The target, a bacterial ferritin-like domain-containing protein: MELETLRDLYIHELKDLLSAENQLIKALPKMRKAAKNRQLANAFNQHHKQTKQQAKRLEQILKRNDASTRAPKCEGMEGLIAEGDKMSKEDAQDDVRDAGLIASAQRVEHYEIAGYGCARTYAQLLGDKQGARTLDMTLREEAATDK

The starting design, a 94-residue minibinder: SEEEEKESELLLAIYQSLLLRLISKSDLSPKEKGAAYFQLAAFSIAMFKGDTKGALEELKTLREMFRNHFDHKDNEAILEIIEAAIEVAEKMNS

Predicted structure:
Amino acid sequence: MELETLRDLYIHELKDLLSAENQLIKALPKMRKAAKNRQLANAFNQHHKQTKQQAKRLEQILKRNDASTRAPKCEGMEGLIAEGDKMSKEDAQDDVRDAGLIASAQRVEHYEIAGYGCARTYAQLLGDKQGARTLDMTLREEAATDK
Amino acid sequence: SEEEEKESELLLAIYQSLLLRLISKSDLSPKEKGAAYFQLAAFSIAMFKGDTKGALEELKTLREMFRNHFDHKDNEAILEIIEAAIEVAEKMNS
Repeated sequence: MELETLRDLYIHELKDLLSAENQLIKALPKMRKAAKNRQLANAFNQHHKQTKQQAKRLEQILKRNDASTRAPKCEGMEGLIAEGDKMSKEDAQDDVRDAGLIASAQRVEHYEIAGYGCARTYAQLLGDKQGARTLDMTLREEAATDK
Repeated sequence: SEEEEKESELLLAIYQSLLLRLISKSDLSPKEKGAAYFQLAAFSIAMFKGDTKGALEELKTLREMFRNHFDHKDNEAILEIIEAAIEVAEKMNS
């Protein structure tokens, strides 16, 4: 597939983000189960709910743009999730493992903030105002979680 | 002009997308990739807030990371893209 237009870039980025969100949806319950601190487990549970909504938003944007929701695997997120999975299985003290899970989640959030930033810019320049507002919502959610 | 600012924003988004792809496929360690993603996220937040001076500073920090701490063959291509993004961001702030 050729990336010849700004629209092609937009669709490609949306698909990459959708793949990332779907991978994270599967990973977050495992991270929640591995977390020992109750507040951390609750944060993973809340993030899981947000991620499901974020994936749905991406599917809606793709459908409105007459594009498939089938996406190639996002290799960046795959790598981040693999590192988080290794951390969740570490034979370590609970507080050490929890700290590792937090670091992994932060790297995931930073990756997503950067990706959503790109998609938002493309949506604005293409005149997809509804898409841009939807992506703004997700970007604000990711930035707030990173705190 | 407004047309020049829109073009600059597009170029920065393209460069950020390229950087994400190159960094994710690089042989950088997970910790090094995480640090790079942090700087790109900070850049995105600055741009989202309209803080083009802050965005430029985040790019300069990313450049120093690749010049001084990430000594790898893939750094040359990544640094070229960072330099291009800095040039665009500098024009936005001039």

The site lay on the target's helices, and two binder helices covered it. From the first, binder L10, A13, Q16 and L20 met a surface running from target L125 and Y122 to A114 and Y111. From the second, binder Y37, F38, A41 and S44 lay along target L80, Y111, H110 and I113, while binder F48 reached target L139 and its charged neighbours R120, D136 and R140. All structures and effects on binding described here were computed, not measured.

The first variant, A13L/Y37W/L40I, was predicted to bind far worse than the starting design. Binder A13 had nestled against target T121 and Y122, binder Y37 had rested on target L80 and Y111, and binder L40 had grazed target A114. The variant could not be placed reliably. Extra bulk at 13 or 37 may have crowded the interface, but no mutation could be singled out.

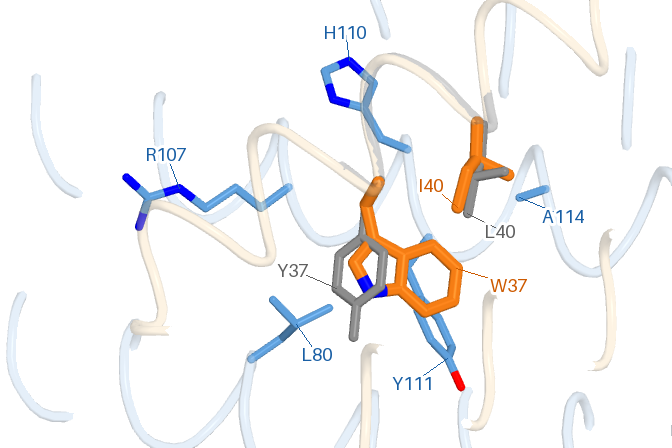
Y37W and L40I are overlaid on the earlier pose near target L80, H110, Y111 and A114, with old side chains gray, new ones orange and target residues blue. These views use one predicted model apiece and draw its polar contacts as dashes; only those that persist from model to model count as bonds in the text.

Adding F38E was expected to leave binding about the same. Glutamate lay against target H110 just as phenylalanine had, suggesting that this contact did not need an aromatic ring. The starting design was kept.

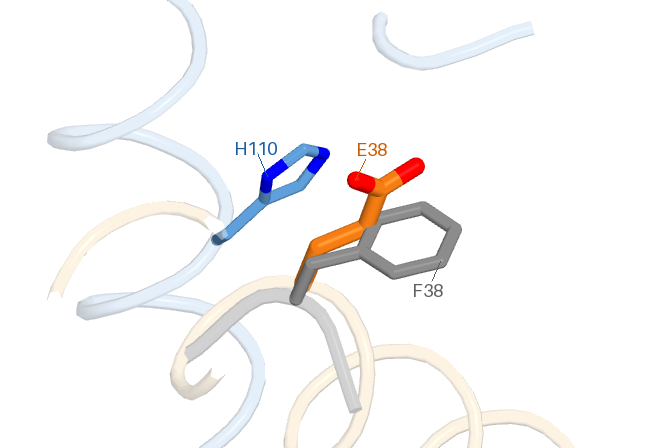
F38E is shown beside target H110.

With F38K/F48R, the binder was predicted to hold the target far less avidly. The rings that had met target H110 and the patch around L139 both became positive side chains, and no dependable binding arrangement emerged. Repulsion from the target's arginines was one possible cause, though the two mutations could not be separated.

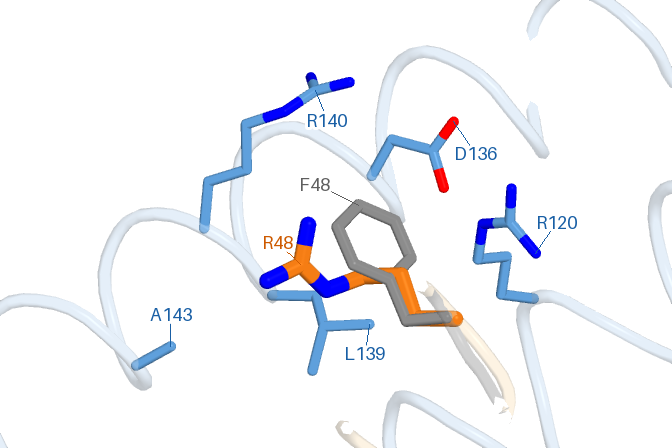
F48R is overlaid on the earlier pose among target R120, D136, L139 and R140.

Given L10F/A13T/Q16T, the model expected greatly diminished binding. Binder L10 had sat against target L6, Y122 and L125, with binder A13 on target T121 and Y122, and binder Q16 on target A114 and C118. The new contacts were too uncertain to read. Threonine branches close to the backbone and suits helices poorly, so introducing it twice may have disturbed the binder's first helix.

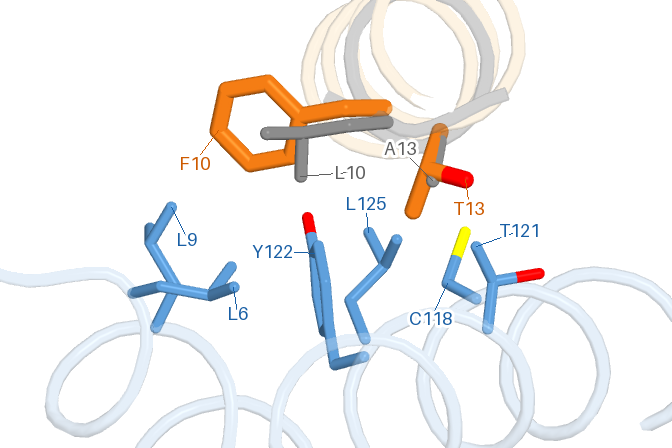
L10F and A13T appear with target L6, T121, Y122 and L125.

Next to the starting design, S24Y/P30H/F48D bound far worse in the model. Binder Y24 reached target E75 and G76, where serine had only brushed G76, and binder H30 kept proline's contact with target E83. Binder D48 formed salt bridges with target R120 and R140 but came close to the negative D136. Elsewhere, binder I14 lost target L9, and binder Q16 exchanged packing against target A114 for a hydrogen bond to its backbone. Whichever mutation was responsible, new salt bridges did not guarantee a better design.

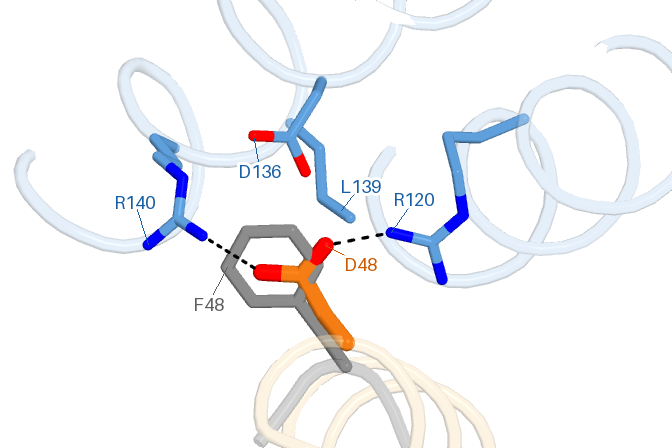
F48D is shown among target R120, D136, L139 and R140.

Introducing L10T/L20I/L40D was predicted to make binding much weaker. The binder's leucines had covered target L6, Y122 and L125 from position 10, Y111 and A114 from 20, and the edge of A114 from 40. The model found no trustworthy placement afterwards. Lost nonpolar surface or a partly buried aspartate could have contributed.

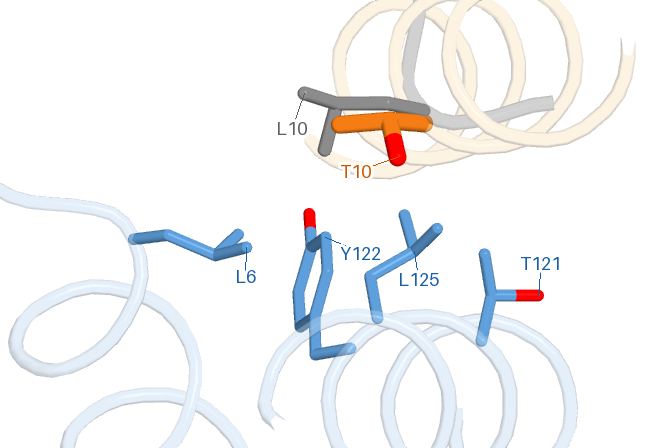
L10T is overlaid on the earlier pose near target L6, Y122 and L125.

With A13W alone, the expected grip on the target was far looser. Alanine had fitted against target T121 and Y122, its backbone hydrogen bonding to Y122, whereas the tryptophan variant had no convincing position on the target. The likely lesson was about space: where helices approach closely, a methyl group fits but a large ring system may force them apart.

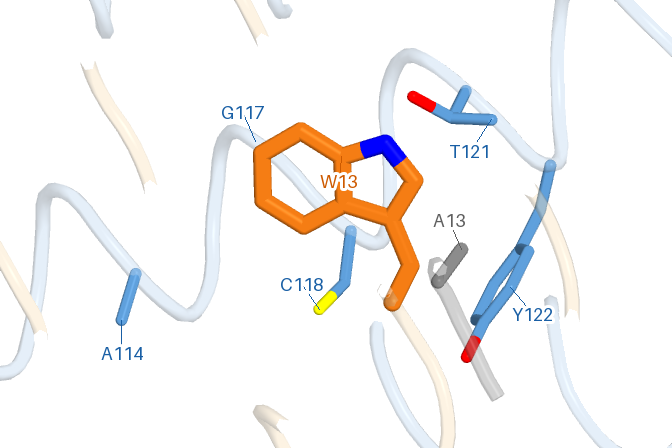
A13W appears with target G117, C118, T121 and Y122.

Given R21K/S44T, the model expected improved binding, and this became the best design so far. Binder R21 had only skimmed target H12, and K21 made no lasting contact. Binder T44 kept serine's contact with target I113 and added A114 and L139. Threonine's extra methyl group plausibly filled a small nonpolar gap, although neither mutation was tested alone.

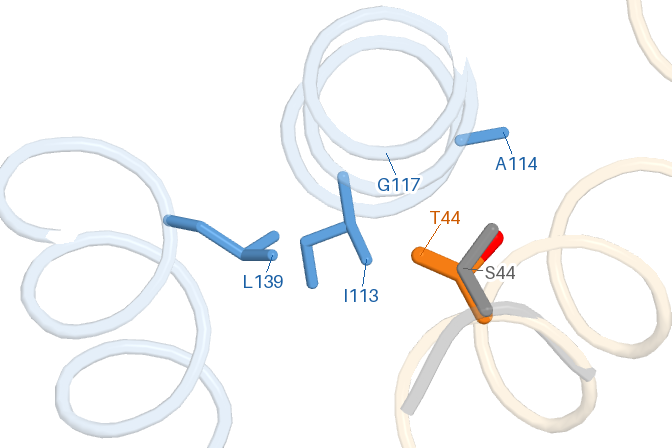
S44T is shown with target I113, A114 and L139.

Compared with that new best design, the F48R variant was predicted to bind about equally well. Arginine still lay against target L139 and R140 and gained a salt bridge to target D136, but brought its charge near target R120 and R140. Attraction and repulsion may have roughly cancelled. The mutation was not kept at this step.

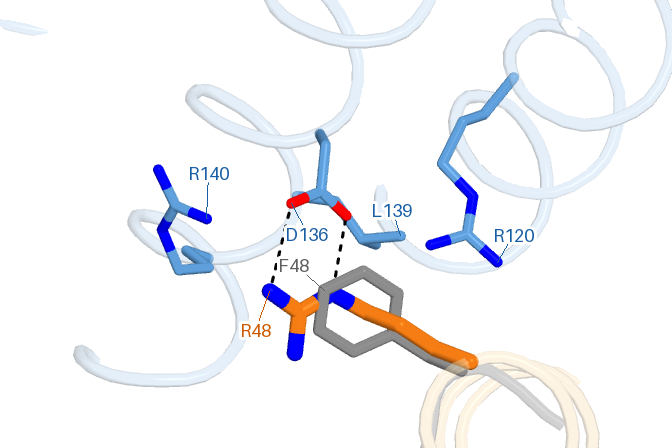
F48R appears among target R120, D136, L139 and R140.

Adding L18Q was expected to tighten binding, and it joined R21K/S44T in the best design so far. Neither leucine nor glutamine at this position in the binder's first helix touched the target consistently, so the contacts did not explain the gain.

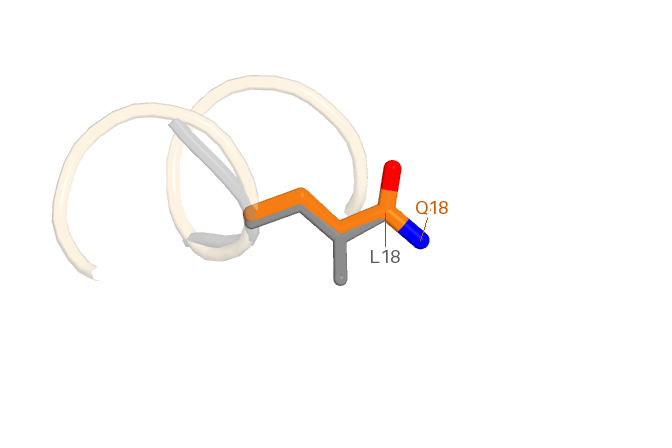
L18Q is shown with no target residue near enough to draw.

With F48R on this updated design, predicted binding was far weaker. Phenylalanine had lain against target R120, D136, L139 and R140, but the arginine variant could not be positioned with any certainty. Only L18Q distinguished it from the previous F48R variant, and no contact accounted for the difference. A mutation tolerated in one sequence need not be tolerated in its close relative.

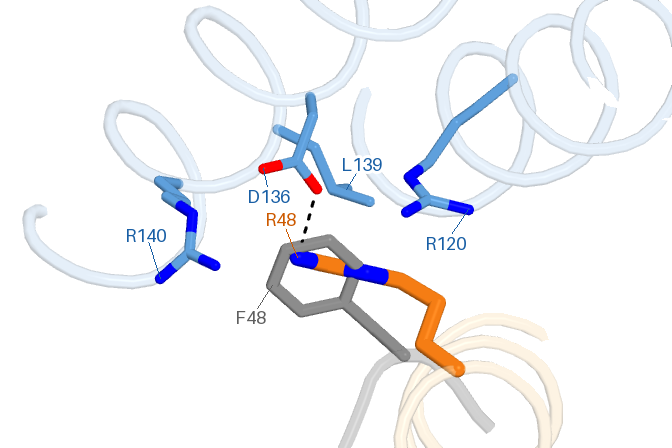
F48R is drawn beside target R120, D136, L139 and R140.

Given L10S, the model expected diminished binding. Leucine had fitted against target L6, Y122 and L125, whereas serine lost Y122 and scarcely reached the others. Binder Q16 also stopped packing against target A114. A polar hydroxyl was probably a poor match for this greasy patch.

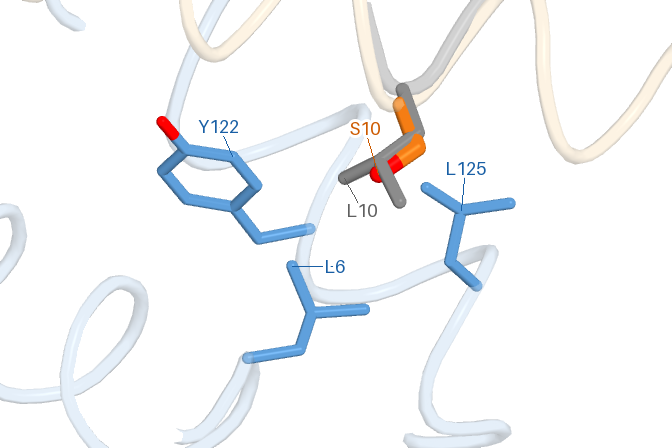
L10S appears with target L6, Y122 and L125.

Next to the best design so far, L10T/Q16L/L20I was predicted to bind far worse. Binder T10 retained only target L125. Binder L16 still met target A114 and C118, but could not make the hydrogen bond that glutamine had formed with the A114 backbone. Binder I20 stayed against target Y111 and A114. Binder I14 and P30 also lost target L9 and E83, respectively, hinting that the mutations together had shifted how the binder sat.

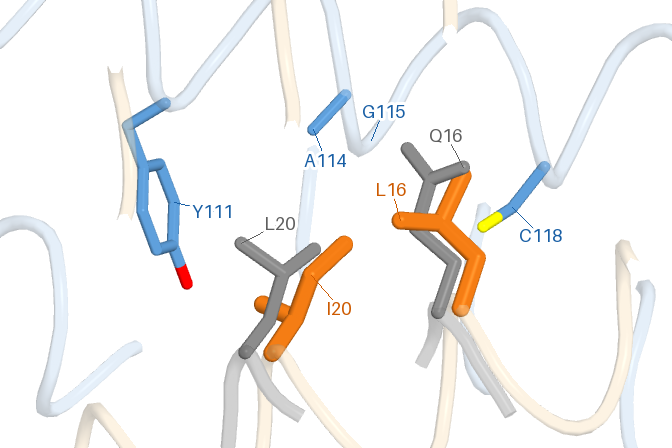
L20I and Q16L are shown with target Y111, A114 and C118.

Introducing Y37F was expected to weaken binding. Both rings lay against target L80, H110 and Y111, so the contacts left the loss unexplained. Since only the hydroxyl was removed, that group appeared to matter, although no hydrogen bond partner was identified.

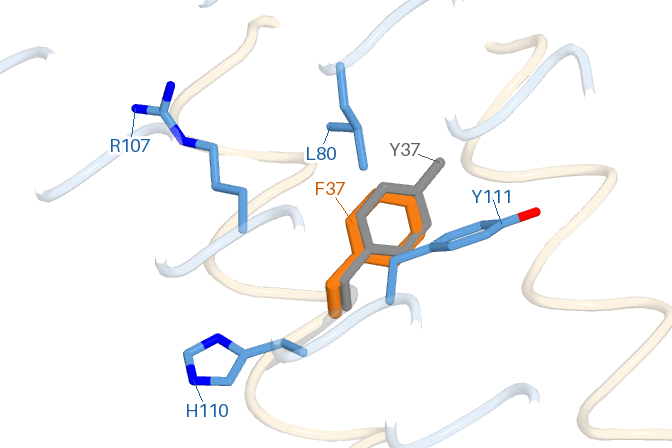
Y37F appears among target L80, R107, H110 and Y111.

With L10A, the binder was predicted to bind much as before, and leucine was retained. Alanine gave up target L6 and Y122 and only grazed L125. This refined the reading of L10S: lost bulk alone could hardly explain serine's cost. Alanine and leucine are both nonpolar and both favor helices, and either property may have counted for more than size.

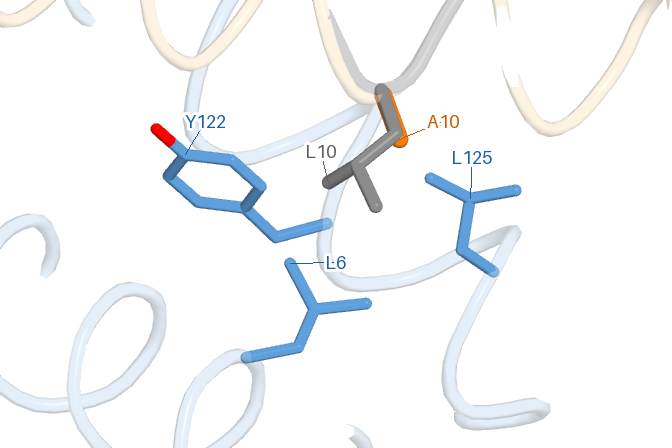
L10A is drawn near target L6, Y122 and L125.

Given E9A/F38E/F48R, the model expected improved binding, and all three mutations were carried forward. Binder A9 brushed target T121 as glutamate had, and binder E38 stayed against target H110. Binder R48 lay along target R120, L139 and R140, despite the nearby like charges, and formed a salt bridge with target D136. Meanwhile, target A114 lost its hydrogen bond from binder Q16 and its contact with binder T44. Neither F38E nor F48R had helped alone in earlier designs, and E9A was never isolated, so the gain could be assigned only to the combination.

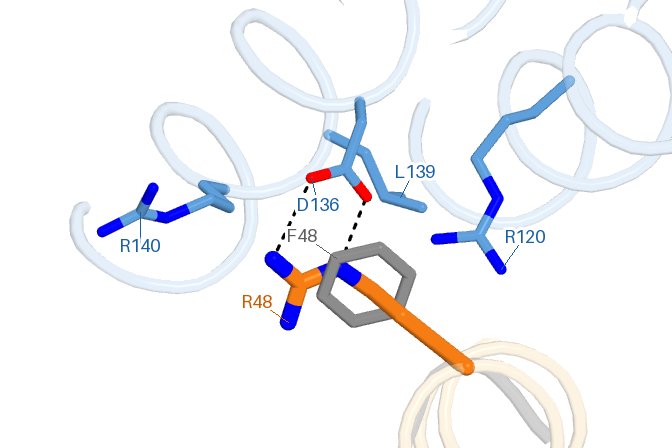
F48R is shown with target R120, D136, L139 and R140.

Against this new best design, the G34S variant bound far worse in the model. Glycine, in the binder's second helix, had lightly touched target R107 and H110. Serine pressed against R107 and hydrogen bonded to it, which did not explain a loss. Perhaps even a small side chain was awkward to accommodate there.

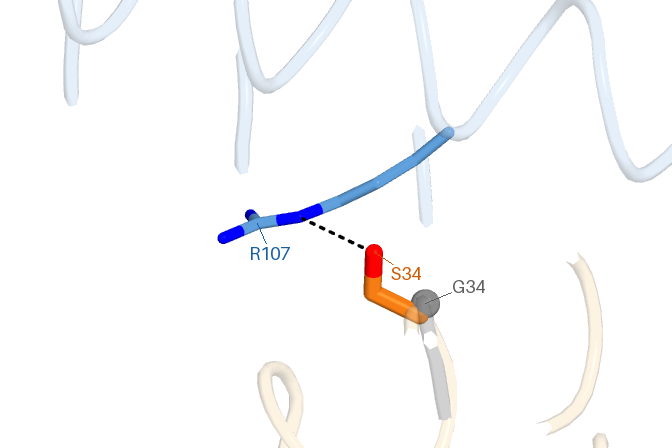
G34S appears beside target R107.

The best design overall carried E9A/L18Q/R21K/F38E/S44T/F48R, had a confidently modelled interface, and was predicted to bind far better than the start: SEEEEKESALLLAIYQSQLLKLISKSDLSPKEKGAAYEQLAAFTIAMRKGDTKGALEELKTLREMFRNHFDHKDNEAILEIIEAAIEVAEKMNS

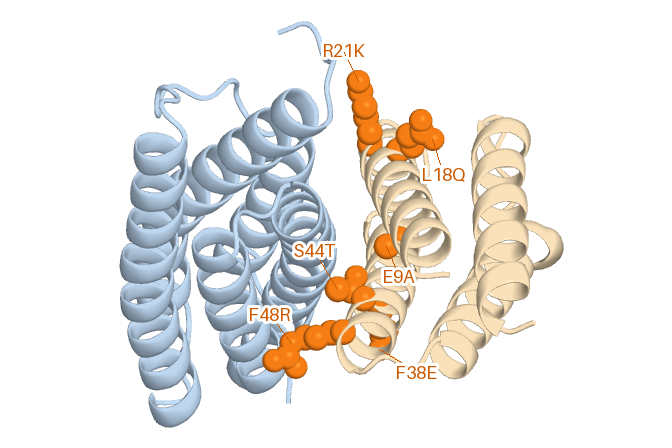
The whole final complex shows the target in pale blue, the binder in pale orange and the side chains that differ from the start as orange spheres.

For this target, the predictions favored two helices laying a closely fitted, mostly nonpolar face across the site. On the binder's first helix, that meant leucine or alanine at 10 near target L125, a small alanine at 13 against target T121 and Y122, and glutamine at 16 and leucine at 20 around target A114, though these last two were changed only in combinations. On the second, it meant glycine at 34, tyrosine with its hydroxyl at 37, and the compact A41 and T44 over target I113, the former never varied and the latter introduced with R21K. Away from the interface, glutamine was preferred to leucine at binder position 18.

Charge was favored only in context. Binder position 38 accepted glutamate beside target H110, while 48 took phenylalanine or, in some sequences, an arginine able to lie along target L139 and reach D136. The predictions argued against bulk at binder position 13, serine at 10 or 34, and phenylalanine at 37, and against assuming that a new hydrogen bond or salt bridge would be enough to improve binding.